# An antibody Fv against ribonuclease VapC

Target, ribonuclease VapC from an unclassified Microbacterium: MILVDSSMWIDYFRAAPSPRRSRMEALIIGGGEVVLTEPVVMELLSGVRGSKELALVESVAERVPVVAIDPSQDFRAAAELARASRSNGHPIRSMVDCLIAAVAIRNGIPLLHDDRDYGYLAEVSPLRFA

Starting Fv, numbered sequentially along each chain: VH: EVQLQQSGPELVKPGASVKMSCKASGYTDTLGWIHWVKQKPGQGLEWIGYIDSDNGDTKYNEKFKGKATLTSDKSSSTAYMELSSLTSEDSAVYYCARGVVPGYWGQGTLVTVSA VL: DIVMTQSPATLSVTPGDRVSLSCRASQSVTNYLHWYRQKSHESPRLLIKYASVLLSGIPSRFSGSGSGSDFTLSINSVEPEDVGVYYCQNNLNDIYTFGSGTKLEIK

Here is the predicted structure of the unmutated complex.
């Protein structure tokens, strides 16, 4: 299983045909390999441009499995990641990134991303990448 | 990539003090935590403490409280360790290392305490 | 203080052997356990973080396992370049403690 962050989804929805887009299509068509989590769904829905893109995002959210937030663990874990990264010299600007990372770590799922902040979070955690 | 350059070897007399440096380069954010680690010849690694180079906060191994003093200069990206009341037991290589899980290490500073 | 006990103290092997190095903590450190290798006259090098996560550039023959108080570093097929002293290190509660080390050498 692979948790795909918002930036990779947005690139998929908006990119012209490319090897990167084809890779995403192959992962999605393969089924069961790609998952979402509620923070990713929130970011995707908040960032849509018009009704056509909203329909695409809603379709993906309905068809792709969602690995649920655990409210008893994930918010505290996200806060700890943010503090550790700051102590490591790399303050993280988005707490949502920390939350997505916390879900990935708790489930032992590699993250597919295009944001250097996840690299910093991996320096202070067992976070792995696809 | 982060690089840590330590000051050169020191030959000192018992009872004296020595201050060594660890200069960081090749980073884009803040420096973060700098650790100091002792290694006597042919022996293992012993953690001395760390300094948060951003705000000056320190944490020490109890064994080294009173022996080691950690400071930093944020403007020059340099961390310092001073060892006081030197004895032959302080003869060792001293490393600095960066990170919450230390992954970038300096080359070490050899301290030799000799009468 | 958490005491980190490593065994064996020295391990002499033939190239191609599968080896396991043990690290035991006096109390649970959860997965706050990391592995370093120090070659002769060099600084320590971080190999594995959080018990099982290999650092970039570390060969896949290295692996780590365990949690709580018992941890293992394994080398699937030892190569001559793997000689050195291996240290485990915990950082639970921002207190840093190294194990005594295991010296890996070629027969």
């Amino acid at each position: 299983m692979i948790l795909v962050d918002s930036s990779m989804w947005i690139d998929y929805f908006r990119a012209a045909p490319s090897p990167r887009r084809s890779r995403m299509e192959a992962l999605i068509i393969g089924g069961g390999e790609v998952v979402l989590t509620e923070p990713v769904v929130m970011e995707l829905l908040s960032g849509v441009r018009g009704s056509k893109e909203l329909a695409l995002v809603e379709s993906v959210a309905e068809r792709v499995p969602v690995v649920a937030i655990d409210p008893s663990q994930d918010f505290r874990a996200a806060a700890e990641l943010a503090r550790a990264s700051r102590s490591n010299g790399h303050p993280i600007r988005s707490m949502v990134d920390c939350l997505i990372a916390a879900v990935a770590i708790r489930n032992g799922i590699p993250l597919l991303h295009d944001d250097r902040d996840y690299g910093y979070l991996a320096e202070v955690s067992p976070l792995r990448f696809a | 990539e982060v690089q840590l350059q330590q000051s050169g070897p020191e030959l000192v007399k018992p009872g004296a003090s020595v201050k060594m440096s660890c200069k960081a380069s090749g980073y884009t954010d803040t420096l973060g935590w700098i650790h100091w680690v002792k290694q006597k010849p042919g022996q293992g690694l012993e953690w001395i403490g760390y300094i948060d180079s951003d705000n000056g906060d320190t944490k020490y191994n109890e064994k080294f409280k009173g022996k080691a003093t950690l400071t930093s200069d944020k403007s020059s990206s340099t961390a310092y360790m001073e060892l006081s009341s030197l004895t032959s037991e302080d003869s060792a290589v001293y490393y600095c290392a960066r990170g919450v899980v230390p992954g970038y290490w300096g080359q070490g500073t050899l301290v030799t305490v000799s009468a | 203080d958490i005491v980190m006990t490593q065994s064996p103290a020295t391990l002499s092997v033939t190239p191609g052997d599968r080896v396991s190095l043990s690290c035991r903590a006096s109390q649970s450190v959860t997965n706050y356990l990391h592995w370093y290798r120090q070659k002769s006259h060099e600084s320590p090098r971080l190999l594995i973080k959080y018990a099982s996560v290999l650092l970039s550039g570390i060969p896949s023959r290295f692996s780590g396992s365990g949690s709580g108080s018992d941890f293992t570093l394994s080398i699937n097929s030892v190569e001559p370049e793997d000689v050195g002293v291996y240290y485990c290190q915990n950082n639970l509660n921002d207190i840093y403690t190294f194990g005594s080390g295991t010296k890996l050498e070629i027969k």

Nothing was measured in a laboratory: the structures were predicted, and every effect was judged by computation.

## The VL loops and target residues 124–126

Round 1 combined VL N31E in CDR-L1 with VL L92Y in CDR-L3. N31 had grazed target P126, while L92 had no lasting contact. The pair ranked lower than the starting design, which remained the running best. The variant could not be placed reliably on the target. A new charge near a nonpolar proline may have been unfavorable, but such sparse contacts explained little.

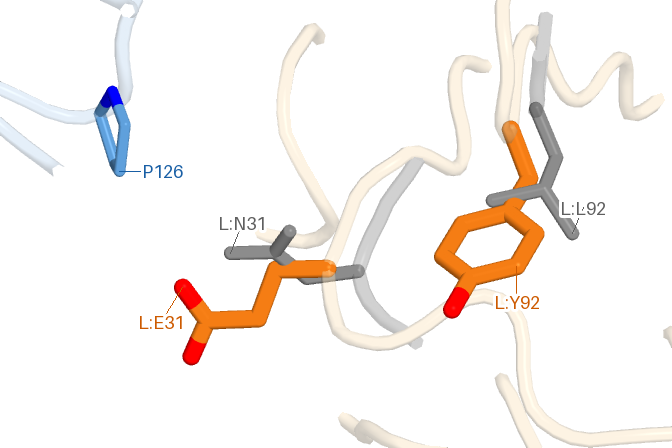
VL N31E and L92Y near target P126, with old side chains in gray, new ones in orange and target residues in blue. Here and below, any dashes link polar atoms that lie close in one sampled model; a bond that most other predictions lack is treated as absent in the text.

Round 2 paired VH T30S in CDR-H1 with VL Y50D in CDR-L2. T30 had hydrogen-bonded to the backbone of target G89. Y50 had lain against target V124, S125 and P126, where a helix gives way to a loop, and bonded to the V124 backbone. The variant ranked far lower, and its position was uncertain. Serine keeps threonine's hydroxyl, so suspicion fell mainly on trading a broad ring for a short, charged group beside valine and proline.

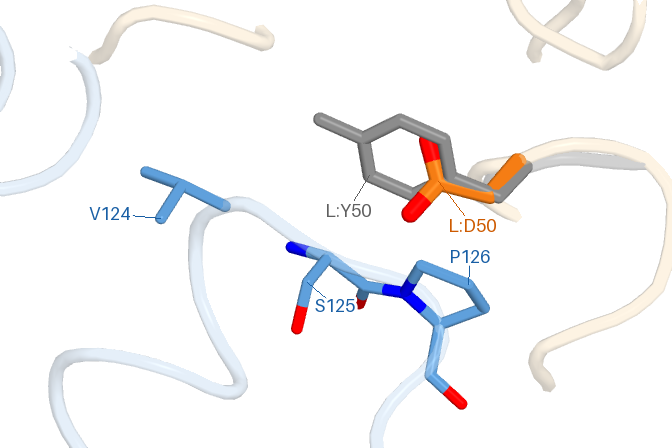
VL Y50D, overlaid on the earlier pose, with target V124, S125 and P126.

In round 3, VL Y50N came with VH G32I, at a glycine that had brushed target S87, N88 and G89. The changes were predicted to be strongly deleterious, and no dependable complex emerged. Asparagine can hydrogen-bond but lacks tyrosine's reach and flat surface. Isoleucine may also have crowded CDR-H1.

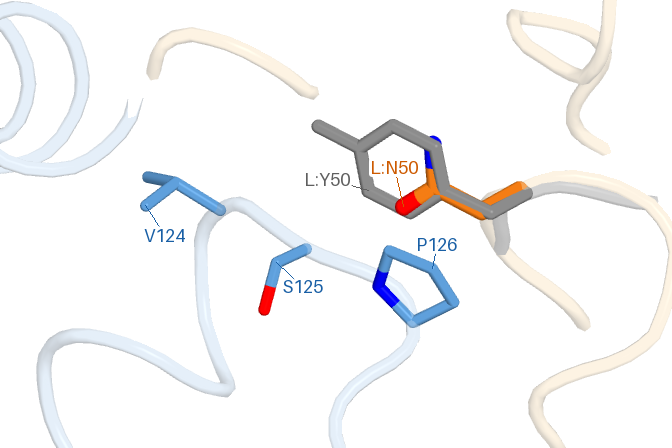
VL Y50N, superimposed on the earlier pose, beside target V124, S125 and P126.

Round 4 made VL Y32L, at a CDR-L1 position without a persistent contact, and VL Y50S, again replacing the ring on target residues 124–126. This design ranked much worse and had no clear binding mode. Serine retained a hydroxyl, but probably held it too close to its own backbone to stand in for tyrosine.

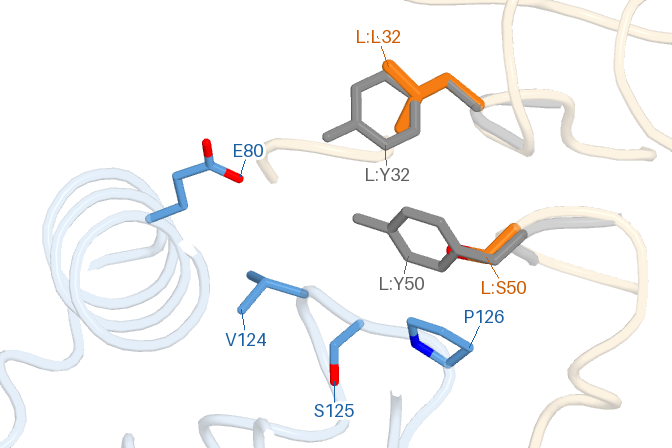
VL Y50S and Y32L, laid onto the earlier pose, with target E80, V124, S125 and P126.

## CDR-H1 and its neighbors in the binding site

Round 5 introduced VH D29E and T30K. D29 had touched and hydrogen-bonded to target H90, next to the G89 backbone held by T30. The ranking hardly moved, and the starting design stayed the running best. E29 kept the bond to H90, while K30 rested against G89 without threonine's hydrogen bonds. This target loop appeared to tolerate longer side chains, although opposing effects could have canceled.

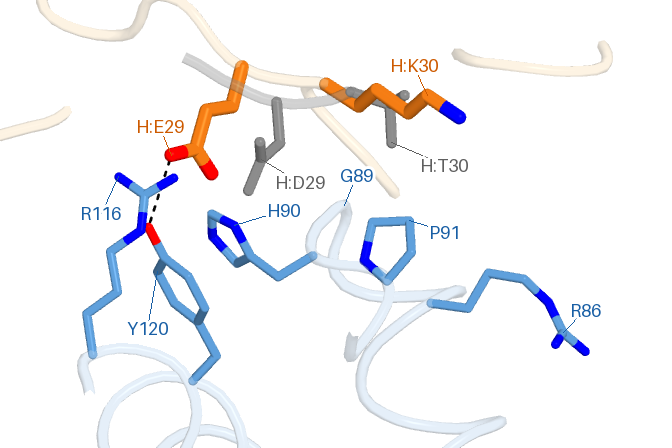
VH D29E and T30K among target residues including R86, G89, H90 and P91.

Round 6 reversed the charge facing target H90 with VH D29K, and replaced the ring against target residues 124–126 with VL Y50L. The variant was predicted to bind far more weakly, with no trustworthy placement. Lysine cannot accept a hydrogen bond from histidine as a carboxylate can, and leucine offers nonpolar bulk without a hydroxyl. Either could have accounted for the drop.

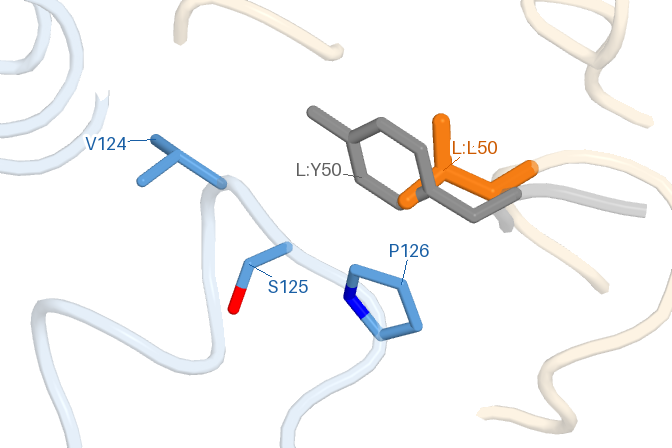
VL Y50L beside target V124, S125 and P126.

Round 7 joined VH W33Y to VL D94G. W33 had pressed against target S87, near the end of a helix, and the two shared a backbone hydrogen bond. D94, in CDR-L3, had no stable contact. The result ranked worse, and the complex was poorly defined. A smaller ring might have seated CDR-H1 differently, or glycine might have loosened CDR-L3.

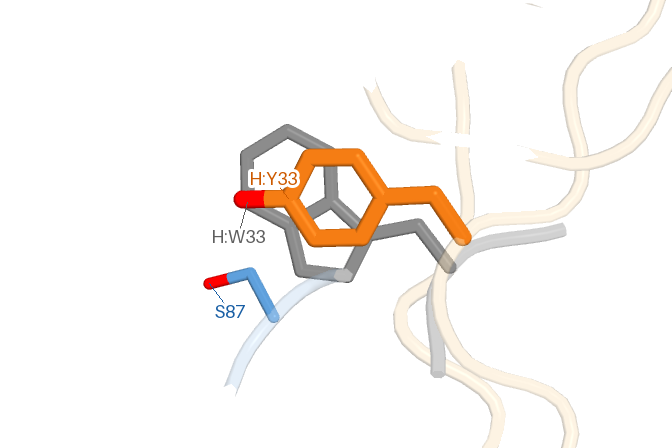
VH W33Y next to target S87.

Round 8 tested VL Y32K and, in CDR-L2, VL L54P. Neither original residue had consistently touched the target. Together the changes were predicted to be neutral, and they were not retained. The new residues also made no lasting contact, which probably explained the tolerance.

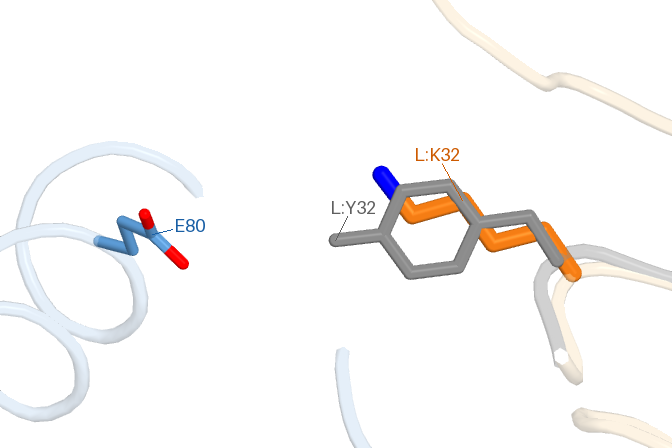
VL Y32K with target E80.

In round 9, VH W33F altered the ring against target S87, and VH V100D altered CDR-H3. V100 had nestled against target S87, N88 and V124, with its backbone bonded to N88. The pair ranked far below the running best and could not be positioned with confidence. Burying a carboxylate where valine had bridged two helical segments would be costly, though the smaller ring may have contributed.

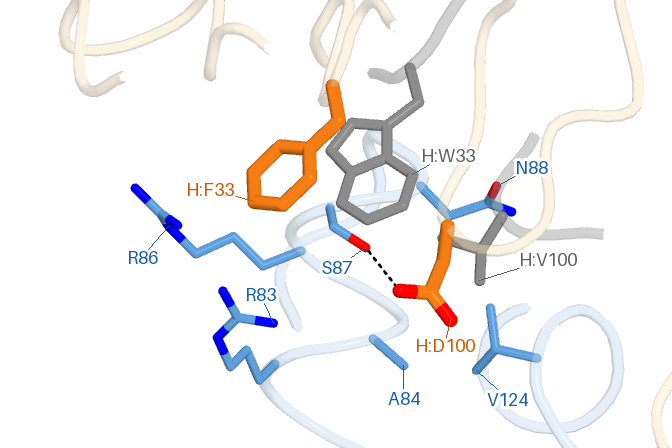
VH V100D and W33F with target residues including A84, S87, N88 and V124.

## CDR-H3 and CDR-H1 around target residues 84–91

Round 10 combined VH R98H with VL Y50D. R98, in CDR-H3, had hydrogen-bonded to the backbone of target N88, and Y50 had covered residues 124–126. The prediction was strongly deleterious and left the binding mode unresolved. Y50D had fared as badly with a different partner in round 2, so little could be concluded about histidine.

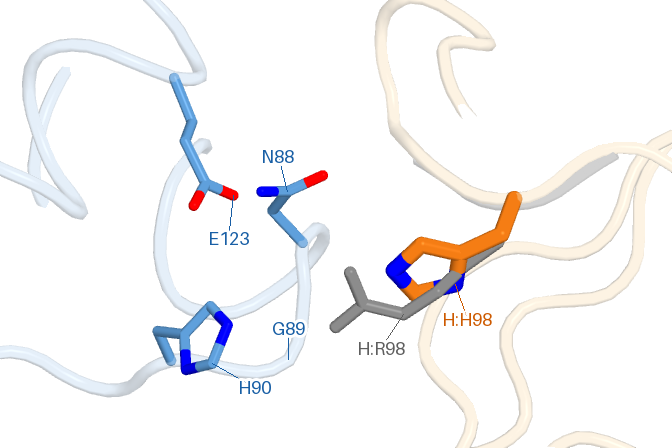
VH R98H, overlaid on the earlier pose, near target N88, G89, H90 and E123.

Round 11 made VH T30K and R98Y, at the residues bonded to the backbones of target G89 and N88, respectively. The design ranked higher and became the running best, carrying both changes forward. K30 lay along target R86, G89 and P91, kept the backbone-to-backbone bond with G89 and added a bond to the R86 backbone. Y98 only skimmed N88 and G89, while VL Y32 gained a hydrogen bond to target E80.

Lysine suited this helix end in principle, since its hydrocarbon stem can cover proline while its amine reaches an exposed carbonyl. Yet T30K had brought no gain alongside D29E, so the benefit could be assigned only to the pair.

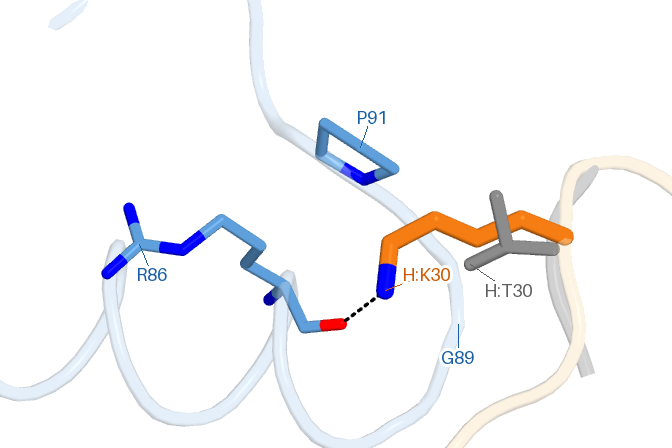
VH T30K with target R86, G89 and P91.

Round 12 applied VH D29V and V100N to the new running best. D29 still bonded to target H90, and V100 touched A84 as well as S87, N88 and V124. The variant ranked far lower, without a credible placement. Valine could not hydrogen-bond to histidine through its side chain, and asparagine put a polar amide beside alanine and valine. Both were plausible penalties.

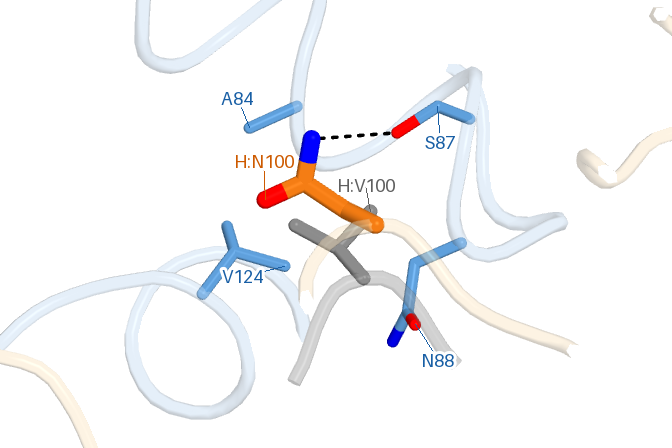
VH V100N with target A84, S87, N88 and V124.

Round 13 paired the reversion VH K30T with VH V100I. K30 had spanned target R86, G89 and P91, and V100 had sat between the helical segments. Much weaker binding was predicted, and the geometry was uncertain. Isoleucine preserves valine's chemistry, so its extra carbon may have overfilled a snug site, but losing the lysine could also have been responsible.

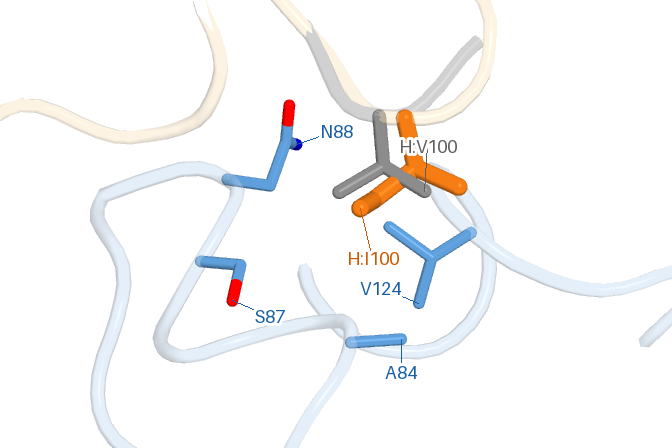
VH V100I beside target A84, S87, N88 and V124.

Round 14 brought VH G32S and W33R, where glycine had lightly touched target residues 87–89 and tryptophan had leaned on S87. The design ranked level with the running best and was not adopted. S32 bonded to the S87 backbone and to N88, against which it also packed. R33 made only glancing contact with S87, and K30 lost its R86 bond and its contact with P91. The small serine's new bonds may have offset those losses.

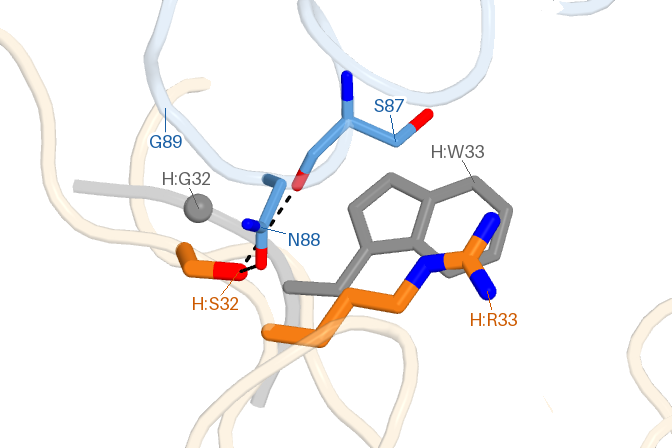
VH G32S and W33R with target S87, N88 and G89.

In round 15, VH K30T again removed the lysine lying along target R86, G89 and P91, and VH W33D removed the ring at S87. The ranking fell steeply, and no reliable complex was found. Both reversions had now accompanied large drops, consistent with a useful role for K30, but neither isolated it. Aspartate also offered little surface to set against S87.

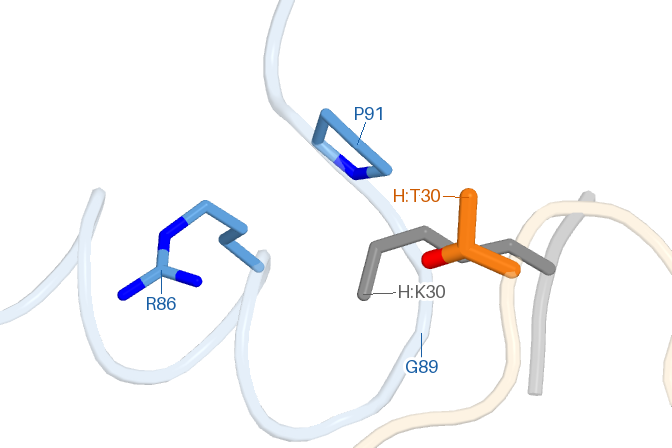
VH K30T near target R86, G89 and P91.

## The periphery of the interface

Round 16 introduced VH N55D in CDR-H2 and VH G103R in CDR-H3, where neither residue had maintained a target contact. The pair was predicted to be beneficial, and both changes entered the running best. D55 and R103 likewise formed no lasting contacts, so the interface did not explain the gain. Altered loop conformation or longer-range electrostatics were possibilities.

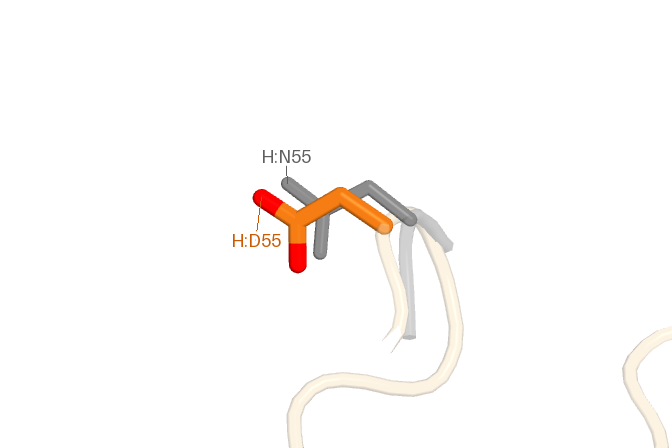
VH N55D, with no target residue close enough to be drawn.

Round 17 placed prolines in CDR-H2 and CDR-L2 through VH S53P and VL L54P, both at positions without regular target contact. This variant ranked better and became the running best. Neither proline engaged the target, though each may have stiffened its loop in a useful shape. L54P had been neutral with Y32K on the earlier design, but that was not enough to credit S53P alone.

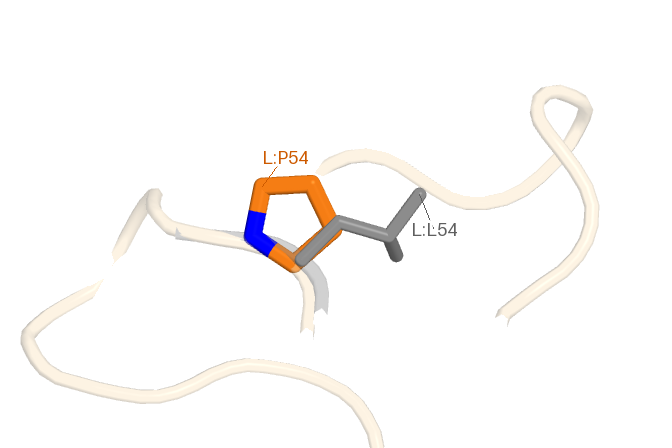
VL L54P, with no target residue near enough to be shown.

## The assembled interface

The best design overall carried VH T30K, S53P, N55D, R98Y and G103R, together with VL L54P. It ranked far higher than the start, and its interface was predicted with moderate confidence.

Final sequence: VH: EVQLQQSGPELVKPGASVKMSCKASGYTDKLGWIHWVKQKPGQGLEWIGYIDPDDGDTKYNEKFKGKATLTSDKSSSTAYMELSSLTSEDSAVYYCAYGVVPRYWGQGTLVTVSA VL: DIVMTQSPATLSVTPGDRVSLSCRASQSVTNYLHWYRQKSHESPRLLIKYASVPLSGIPSRFSGSGSGSDFTLSINSVEPEDVGVYYCQNNLNDIYTFGSGTKLEIK

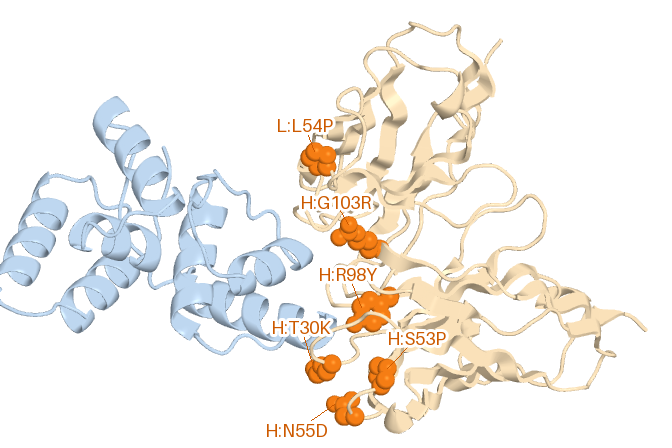
The final complex, with the target in pale blue, the binder in pale orange and side chains that differ from the start as orange spheres.

The predictions favored a binder that held two patches of VapC, largely through hydrogen bonds to the target backbone and close packing. Because changes always came in pairs, each positional preference remained an inference.

At target residues 86–91, they favored a carboxylate at VH 29 facing H90, and a long lysine at VH 30, introduced with Y98, reaching over R86, G89 and P91. VH W33 supplied packing and a backbone bond at S87, and its replacement was tolerated only as arginine alongside S32. Between the patches, VH 100 was best left as a compact, nonpolar valine against S87, N88 and V124.

At target residues 122–126, the clearest preference was for VL Y50, whose ring covered V124, S125 and P126 while it bonded to the V124 backbone. Beside it, framework VL K49 bonded to the A122 backbone and VL V53 packed against P126.

The predictions argued against smaller, nonaromatic residues at VL 50, polar or larger ones at VH 100, lysine or valine at VH 29, and a bulky branched residue at VH 32. With the central contacts preserved, they left room for gains in nearby loop positions that made no steady contact with the target.